Side-chain substitutions in a minibinder for ribonuclease VapC

Our starting design is a 64-residue helical minibinder that lays its first two helices against ribonuclease VapC from Streptosporangiaceae.

Target: MPCDSGPLIATFDPGDRFHARCTRLLMTWPGRLVIPEPVLGETCNFLRNNVRKGAELEAALLEAVTAHEGDFVVVGPTAEDRQRASQLVRRLVTAPMGYVDATVLAMAERLSITDVATTDAKFVGLAHGVSRITPLAWPFQEYAGWPAQRARIT

Starting binder: NRRYENLEFIYEIFEKFVEINADDEDRVRKRLSTLADILEDLLERDPDNEFLREMLRRVRRKLR

Structure prediction before any mutation:
């Protein structure tokens, strides 16, 4: 499941309104978590600049990600992913979809993955008009049942 | 096994958070309580899971 910065940040901040939902989502997701490398950078910068003890939490996140390589995967975008992200940003210049969001969508398209961990409710709406996939924005669908089993069935 | 590998990652992050924020009891207790609630719910559905029992035992010990 491709993961956006919102869910990662939420698990580090007990005061975040999505803290419990995102913690549960990441703990219980039956597949591998895929962190696009731009998302890791965005998350690290947010922690360092906006969260109490953020620099130490950034170090802790990087240590944990490197220790769990293979099961919790940081993936750089391919040249094809960057080209697709560029097209998405260009089509959506008037919409709130930046490079990091476009990269998440491009990678989800290439990997044929519909389940995306994000706290951005606009992500699904923006993807619908421009993408061959319709991503399911988790955790917003948490109370609709467990999404991974539905996605694997389809 | 693979469906619990994300639990090991989250648990490692949790332990590091507790160490880093040891001076902020309220933040630590809130994160511990969130983990305990999730682990209790998972154990209702998988009561014989020794990994979940061990994690919950460790979380509860820190909540004392």
């Amino acid at each position: 499941m491709p993961c956006d910065s919102g869910p990662l940040i939420a698990t580090f901040d007990p005061g975040d309104r999505f803290h419990a939902r995102c913690t549960r989502l990441l703990m219980t997701w039956p597949g591998r978590l895929v962190i696009p490398e731009p998302v890791l950078g965005e998350t690290c910068n947010f922690l360092r600049n906006n969260v109490r003890k953020g620099a130490e939490l950034e170090a802790a996140l990087l240590e944990a990600v490197t220790a769990h390589e293979g099961d919790f995967v940081v993936v750089g975008p391919t040249a094809e992913d960057r080209q697709r992200a560029s097209q998405l940003v260009r089509r959506l210049v008037t919409a709130p979809m930046g490079y990091v969001d476009a990269t998440v969508l491009a990678m989800a398209e290439r990997l044929s993955i519909t389940d995306v961990a994000t706290t951005d409710a606009k992500f699904v709406g923006l993807a619908h008009g421009v993408s061959r996939i319709t991503p399911l924005a988790w955790p917003f669908q948490e109370y609709a049942g467990w999404p991974a089993q539905r996605a694997r069935i389809t | 096994n693979r469906r619990y590998e994300n639990l090991e990652f989250i648990y490692e992050i949790f332990e590091k958070f507790v160490e880093i924020n040891a001076d902020d009891e309220d933040r630590v207790r809130k994160r511990l309580s969130t983990l305990a609630d999730i682990l209790e719910d998972l154990l209702e559905r998988d009561p014989d899971n020794e990994f979940l029992r061990e994690m919950l035992r460790r979380v509860r010990r820190k909540l004392r």

The binder's first helix presents Phe9, Ile10, Ile13, Phe17 and Ile20 to a largely nonpolar surface that includes the target's Phe12, Met27, Leu57 and Ala64. Its second helix runs along the target from Pro14 to Thr28, and Asp23 and Asp24, in the binder's connecting loop, pair with the target's Arg52. Every structure and outcome here is a computed prediction, with no affinity measurement behind it. Substitutions always refer to the binder, and each mutant is built on and compared with the running best, initially the starting design.

Mutant 1. Q: What does Phe9Met/Glu12Thr do in the first helix? A: The pair is predicted to be harmless, and the starting design stays. Phe9 lies against the target's Ala64, Val65, His68 and Phe72, whereas methionine reaches Asp71 and Phe72. Thr12 gives up glutamate's hydrogen bond to the target's His68, so that bond appears dispensable.

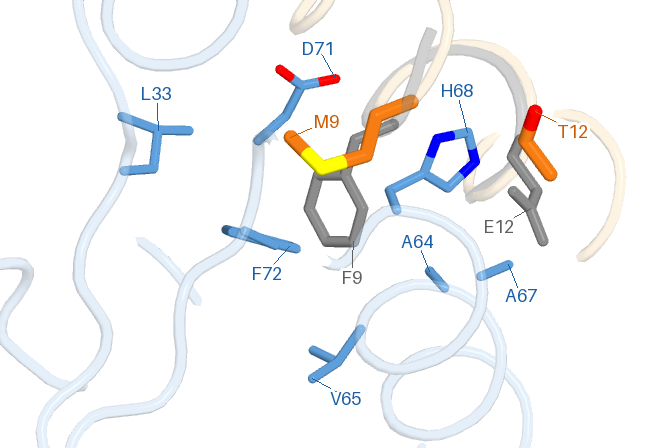
Phe9Met/Glu12Thr near the target's Ala64, His68 and Phe72, with old side chains gray, new ones orange and target residues blue. In every panel, a dashed line is a polar contact in that particular model; the description keeps to bonds found in a majority of the models.

Mutant 2. Q: How does Ile10Met/Arg31Phe fare? A: Predicted affinity rises, and this becomes the running best. Met10 keeps isoleucine's contacts with the target's Leu26 and Met27. Phe31 trades arginine's hydrogen bond to the backbone of the target's Thr11 for contact with Pro14, while staying against His19. A nonpolar group may suit those rings, though either substitution could be responsible.

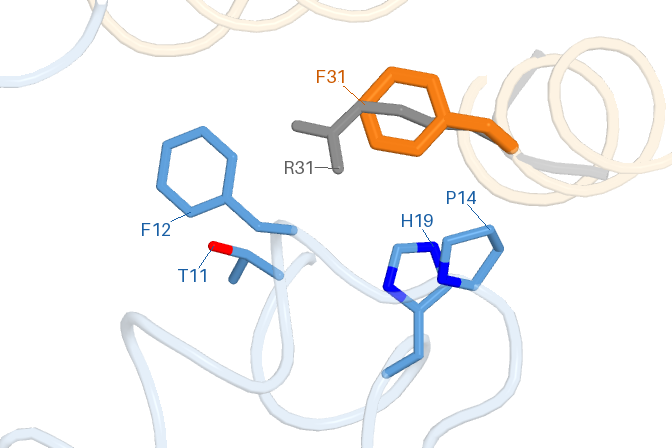
Arg31Phe beside the target's Thr11, Phe12, Pro14 and His19.

Mutant 3. Q: What follows from Met10Gln/Glu12Asp? A: Predicted affinity holds steady, and we keep mutant 2. Gln10 still touches the target's Met27 but leaves Leu26, while the shorter Asp12 preserves the hydrogen bond to His68. Position 10 seems able to accept a polar side chain of methionine's length.

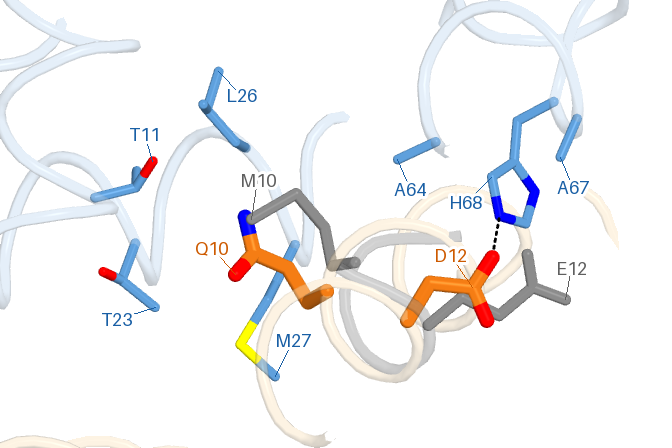
Met10Gln/Glu12Asp with the target's Leu26, Met27 and His68.

Mutant 4. Q: And Ile20Gln/Asp24Tyr, in and around the connecting loop? A: Predicted affinity falls sharply. Ile20 rests on the target's Lys53, Glu56 and Leu57, but glutamine finds no lasting partner. Tyr24 lies against the target's Arg52 and Lys53 without aspartate's salt bridge, and the binder shifts position. Either loss could matter, and both substitutions are dropped.

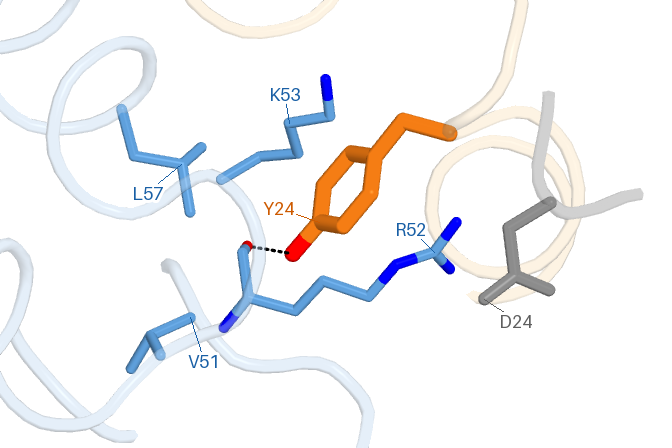
Asp24Tyr near the target's Arg52 and Lys53.

Mutant 5. Q: What if the pairing is Phe9Met/Asp24Tyr? A: This combination is predicted to be harmless, leaving the running best in place. Met9 moves off the target's Ala64 and Val65 to lie along His68, Asp71 and Phe72. Tyr24 again touches the target's Arg52 without a salt bridge. Its tolerance here points to Ile20Gln as the likelier problem in mutant 4.

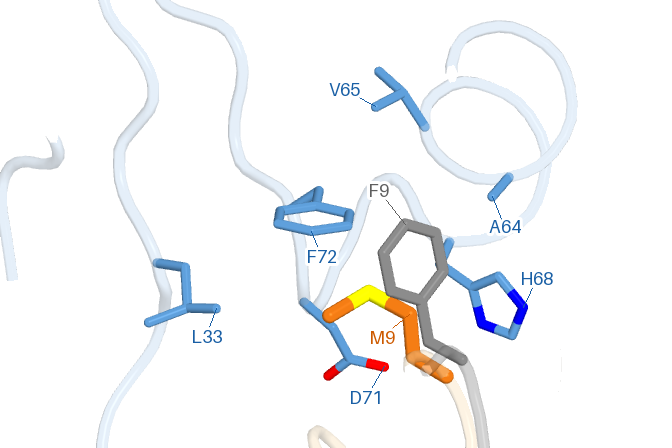
Phe9Met among the target's Val65, His68, Asp71 and Phe72.

Mutant 6. Q: Where does Phe31Met/Phe51Arg take us? A: It is predicted to be helpful, and both substitutions carry forward. Met31 retains the target's Pro14 and His19 and adds Phe12, perhaps because a flexible chain fits more closely than a ring. The binder's Thr34 also gains a hydrogen bond to His19. Position 51, in the third helix, has no stable target contact before or after, so contacts cannot reveal its share.

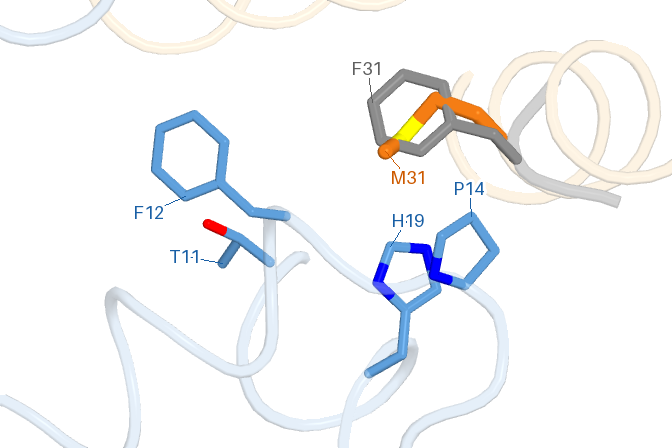
Phe31Met beside the target's Phe12, Pro14 and His19.

Mutant 7. Q: What comes of Lys16His/Ile38Lys? A: The prediction is that it is harmful, so mutant 6 stands. His16 stays on the target's Ala60 but loses lysine's salt bridge to Glu63. Ile38 covers the target's Thr23, Arg24 and Met27; lysine swaps Thr23 for Ala20 and brings a positive charge close to Arg24. Both electrostatic changes plausibly cost something.

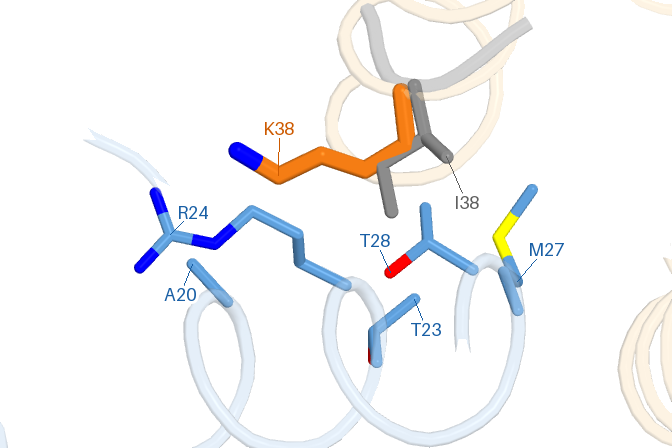
Ile38Lys near the target's Thr23, Arg24 and Met27.

Mutant 8. Q: How does the design respond to Phe9Gln/Leu42Ala? A: Predicted affinity is about the same, and neither substitution is kept. Gln9 replaces the ring's broad packing with contact to the target's Phe72, including a backbone hydrogen bond. Ala42 no longer reaches the target's Thr28. New backbone hydrogen bonds from the binder's Asn6 and Leu7 may offset these losses.

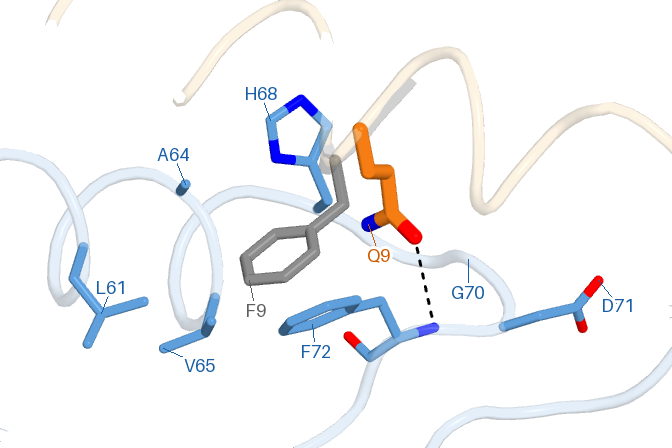
Phe9Gln with the target's Val65, His68 and Phe72.

Mutant 9. Q: What about Glu5Asp/Arg27Lys, which preserves both charges? A: It is predicted to be harmless and leaves the running best unchanged. Glu5 forms a salt bridge with the target's Arg32, whereas Asp5 sits near the similarly charged Asp71. Lys27 touches the target's Pro14 in place of arginine's bridge to Asp13. Neither bridge seems essential, possibly because exposed charges are well solvated anyway.

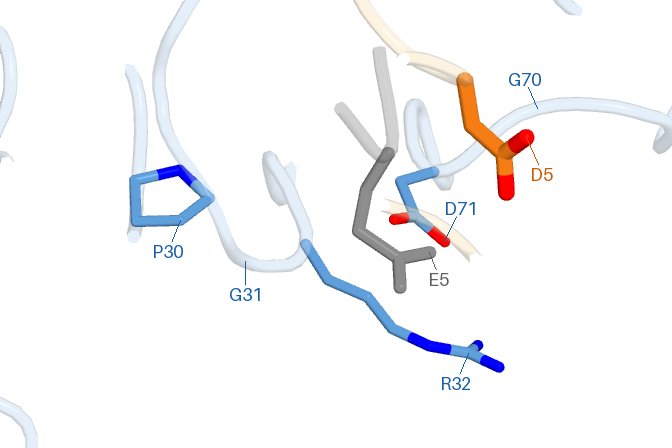
Glu5Asp with the target's Gly31, Arg32 and Asp71.

Mutant 10. Q: What happens with Lys16His/Ile20Arg? A: Predicted affinity falls, and the mutant is set aside. His16 only grazes the target's Glu63, while Arg20 loses isoleucine's hold on Lys53, Glu56 and Leu57. As with glutamine at position 20, the pose moves. This suggests Ile20 helps seat the helix, although Lys16His may contribute too.

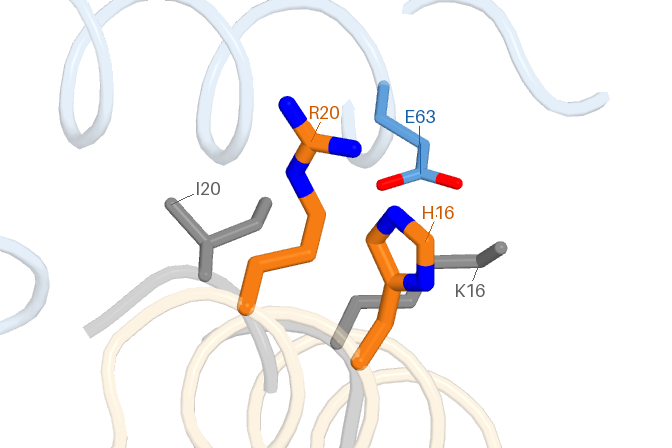
Lys16His/Ile20Arg and the target's Glu63, with the old binder laid onto the new pose.

Mutant 11. Q: What is the effect of Glu12His/Arg27Ile? A: Predicted affinity hardly moves, and we stay with mutant 6. His12 loses the hydrogen bond to the target's His68 and just brushes Ala64. Ile27 loses the bridge to the target's Asp13 and scarcely reaches Pro14. Both positions again look permissive.

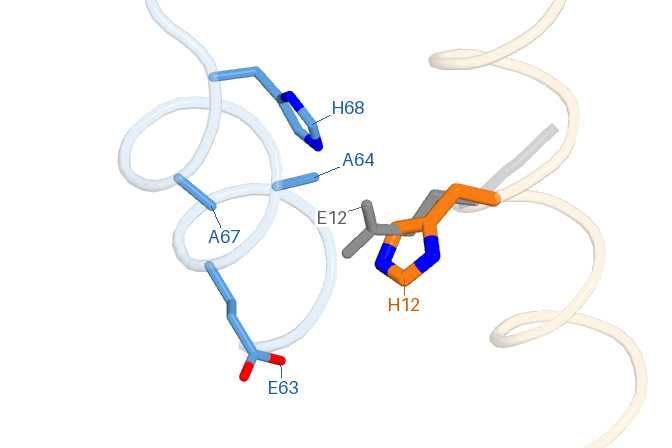
Glu12His near the target's Ala64 and His68.

Mutant 12. Q: How does Ile13Asn/Lys16Gln compare? A: This pair is predicted to be harmful and is discarded. Ile13 packs against the target's Phe12 and Ala64, but asparagine holds neither. Gln16 leaves the target's Ala60 and turns the Glu63 salt bridge into a hydrogen bond. The binder shifts, perhaps from losing nonpolar support and charge pairing together.

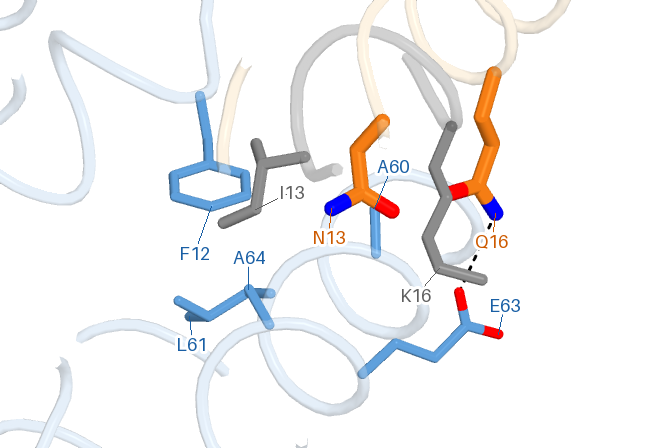
Ile13Asn/Lys16Gln among the target's Phe12, Ala60, Glu63 and Ala64.

Mutant 13. Q: What does Arg3Asn/Glu12Arg bring? A: No real change in predicted affinity, so the running best remains. Either residue at position 3 only skims the target near Trp29 and Pro30. Arg12 leaves the target's Ala64 and His68 for a salt bridge with Glu69, suggesting that this position accommodates either charge.

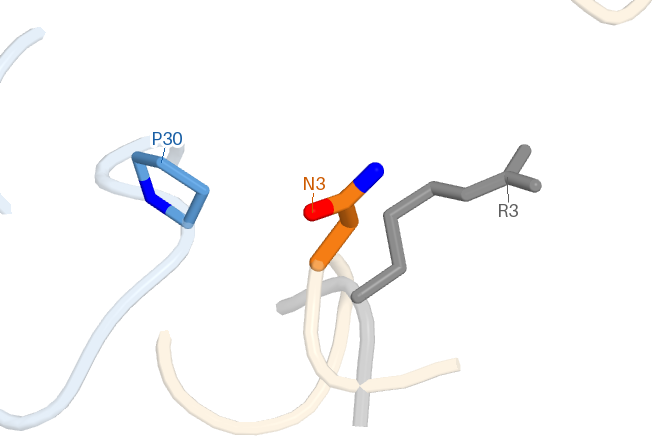
Arg3Asn near the target's Pro30.

Mutant 14. Q: And Glu5Pro/Arg45Leu? A: Predicted affinity rises, giving a new running best. Pro5 gives up the salt bridge to the target's Arg32 but nestles against Pro30, Gly31 and Arg32, while the binder's Tyr4 gains contact with Thr28. Proline may steady the entry to the first helix. Neither Arg45 nor Leu45 holds the target, though leucine removes a charge that began near the target's Arg24. The two contributions cannot be separated.

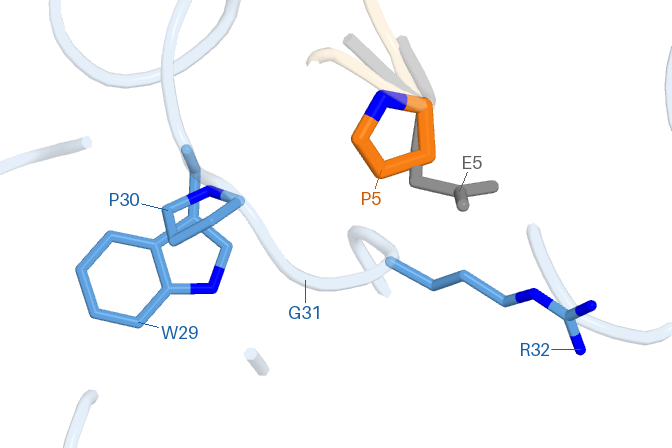
Glu5Pro against the target's Pro30, Gly31 and Arg32.

Mutant 15. Q: What results from Asp23Pro/Ile38Thr? A: It is predicted to be harmful, and we keep mutant 14. Asp23 pairs with the target's Arg52 and Lys53, which uncharged proline cannot do. The smaller, more polar Thr38 keeps the target's Arg24 and Met27 but loses Thr23. Lost charge pairing, reduced packing or both could explain the decline.

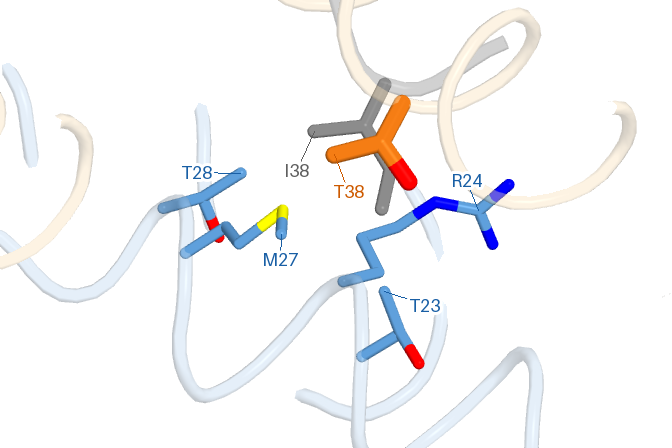
Ile38Thr beside the target's Thr23, Arg24 and Met27.

Mutant 16. Q: How does Asn6Gly/Lys16Arg turn out? A: By prediction it is harmless, though not adopted. Gly6 loses asparagine's hydrogen bonds to the backbone of the target's Gly31 and Leu33; the contacts do not explain why this costs so little. Arg16 preserves both the packing on the target's Ala60 and the bridge to Glu63, consistent with positive charge being what counts there.

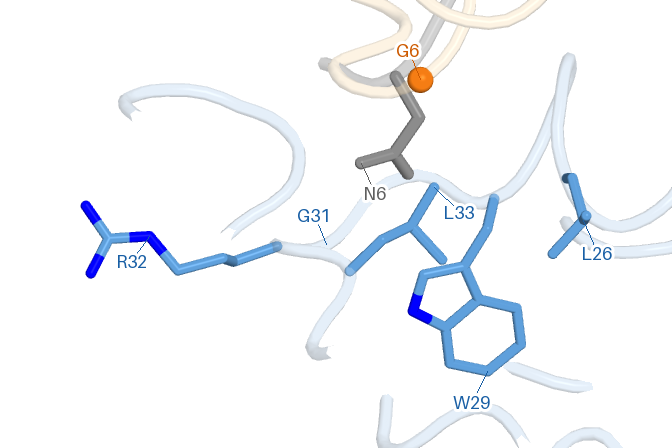
Asn6Gly near the target's Gly31, Arg32 and Leu33.

Mutant 17. Q: What do we get from Ile13Phe/Thr34Leu? A: Predicted affinity falls, so neither is retained. Phe13 extends beyond the target's Phe12 to Ala60 and Leu61. Leu34 keeps the target's His19 and Thr23 and adds Ala20, but cannot make threonine's hydrogen bond to His19. That missing bond, or crowding by the larger side chains, may outweigh the added packing.

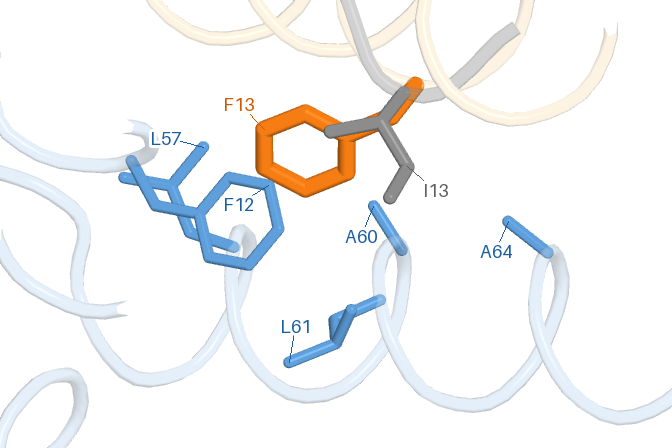
Ile13Phe among the target's Phe12, Ala60 and Leu61.

Mutant 18. Q: What does Asn6Arg/Ile38Tyr do? A: It is predicted to be very harmful and is rejected. Arg6 spreads across the target, hydrogen-bonding to the backbone of Leu26, Trp29 and Gly31, but the binder's Tyr4 and Pro5 lose their contacts with Thr28, Pro30 and Gly31. Tyr38 bonds to the backbone of the target's Ala20 while abandoning isoleucine's contact with Met27. The bulkier side chains may gain their new bonds at the expense of a better existing fit.

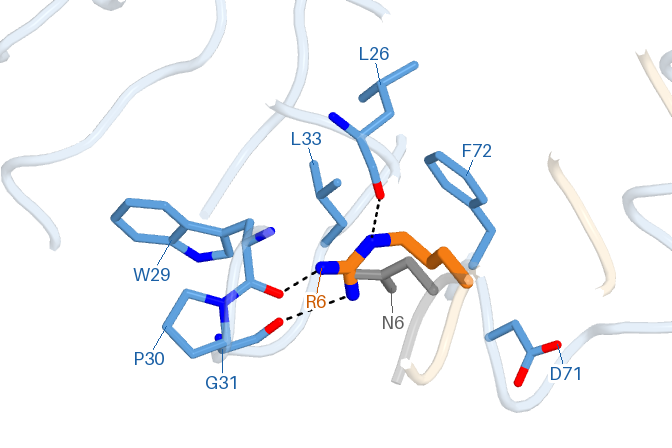
Asn6Arg with the target's Leu26, Trp29, Gly31 and Phe72.

The best design overall is mutant 14, which carries Glu5Pro/Ile10Met/Arg31Met/Arg45Leu/Phe51Arg. It is predicted to bind far better than the starting design, with a confidently modelled interface.

Final binder: NRRYPNLEFMYEIFEKFVEINADDEDRVRKMLSTLADILEDLLELDPDNERLREMLRRVRRKLR

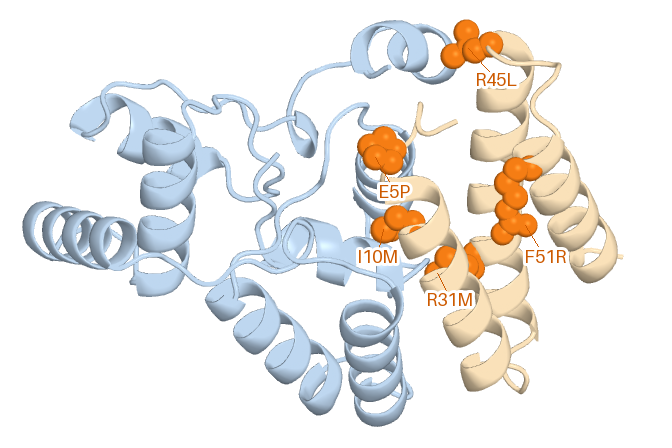
The final complex, with the target pale blue, the binder pale orange and side chains that differ from the start as orange spheres.

What, then, does this target want? Since substitutions came in pairs, the lessons are inferences. The predictions favor medium-sized nonpolar side chains at the binder's main packing positions: Ile13 on the target's Phe12, Ile20 on Lys53, Glu56 and Leu57, and Ile38 on Thr23, Arg24 and Met27. They also favor flexible, nonpolar Met31 against the target's Pro14 and His19, and Pro5 against its Pro30 loop. Around these, they support a positive residue at binder position 16 for the target's Glu63, Asp23 for its Arg52 and Lys53, and Thr34 for its His19. The binder's Phe17, Leu35 and Asp41 also meet the target but remain untested.

Binder positions 9, 10, 12 and 27 tolerate varied chemistry. The predictions argue against polar or charged replacements for the three isoleucines, against losing the positive charge at 16, and against added bulk at 6, 13, 34 or 38, even when it brings new contacts.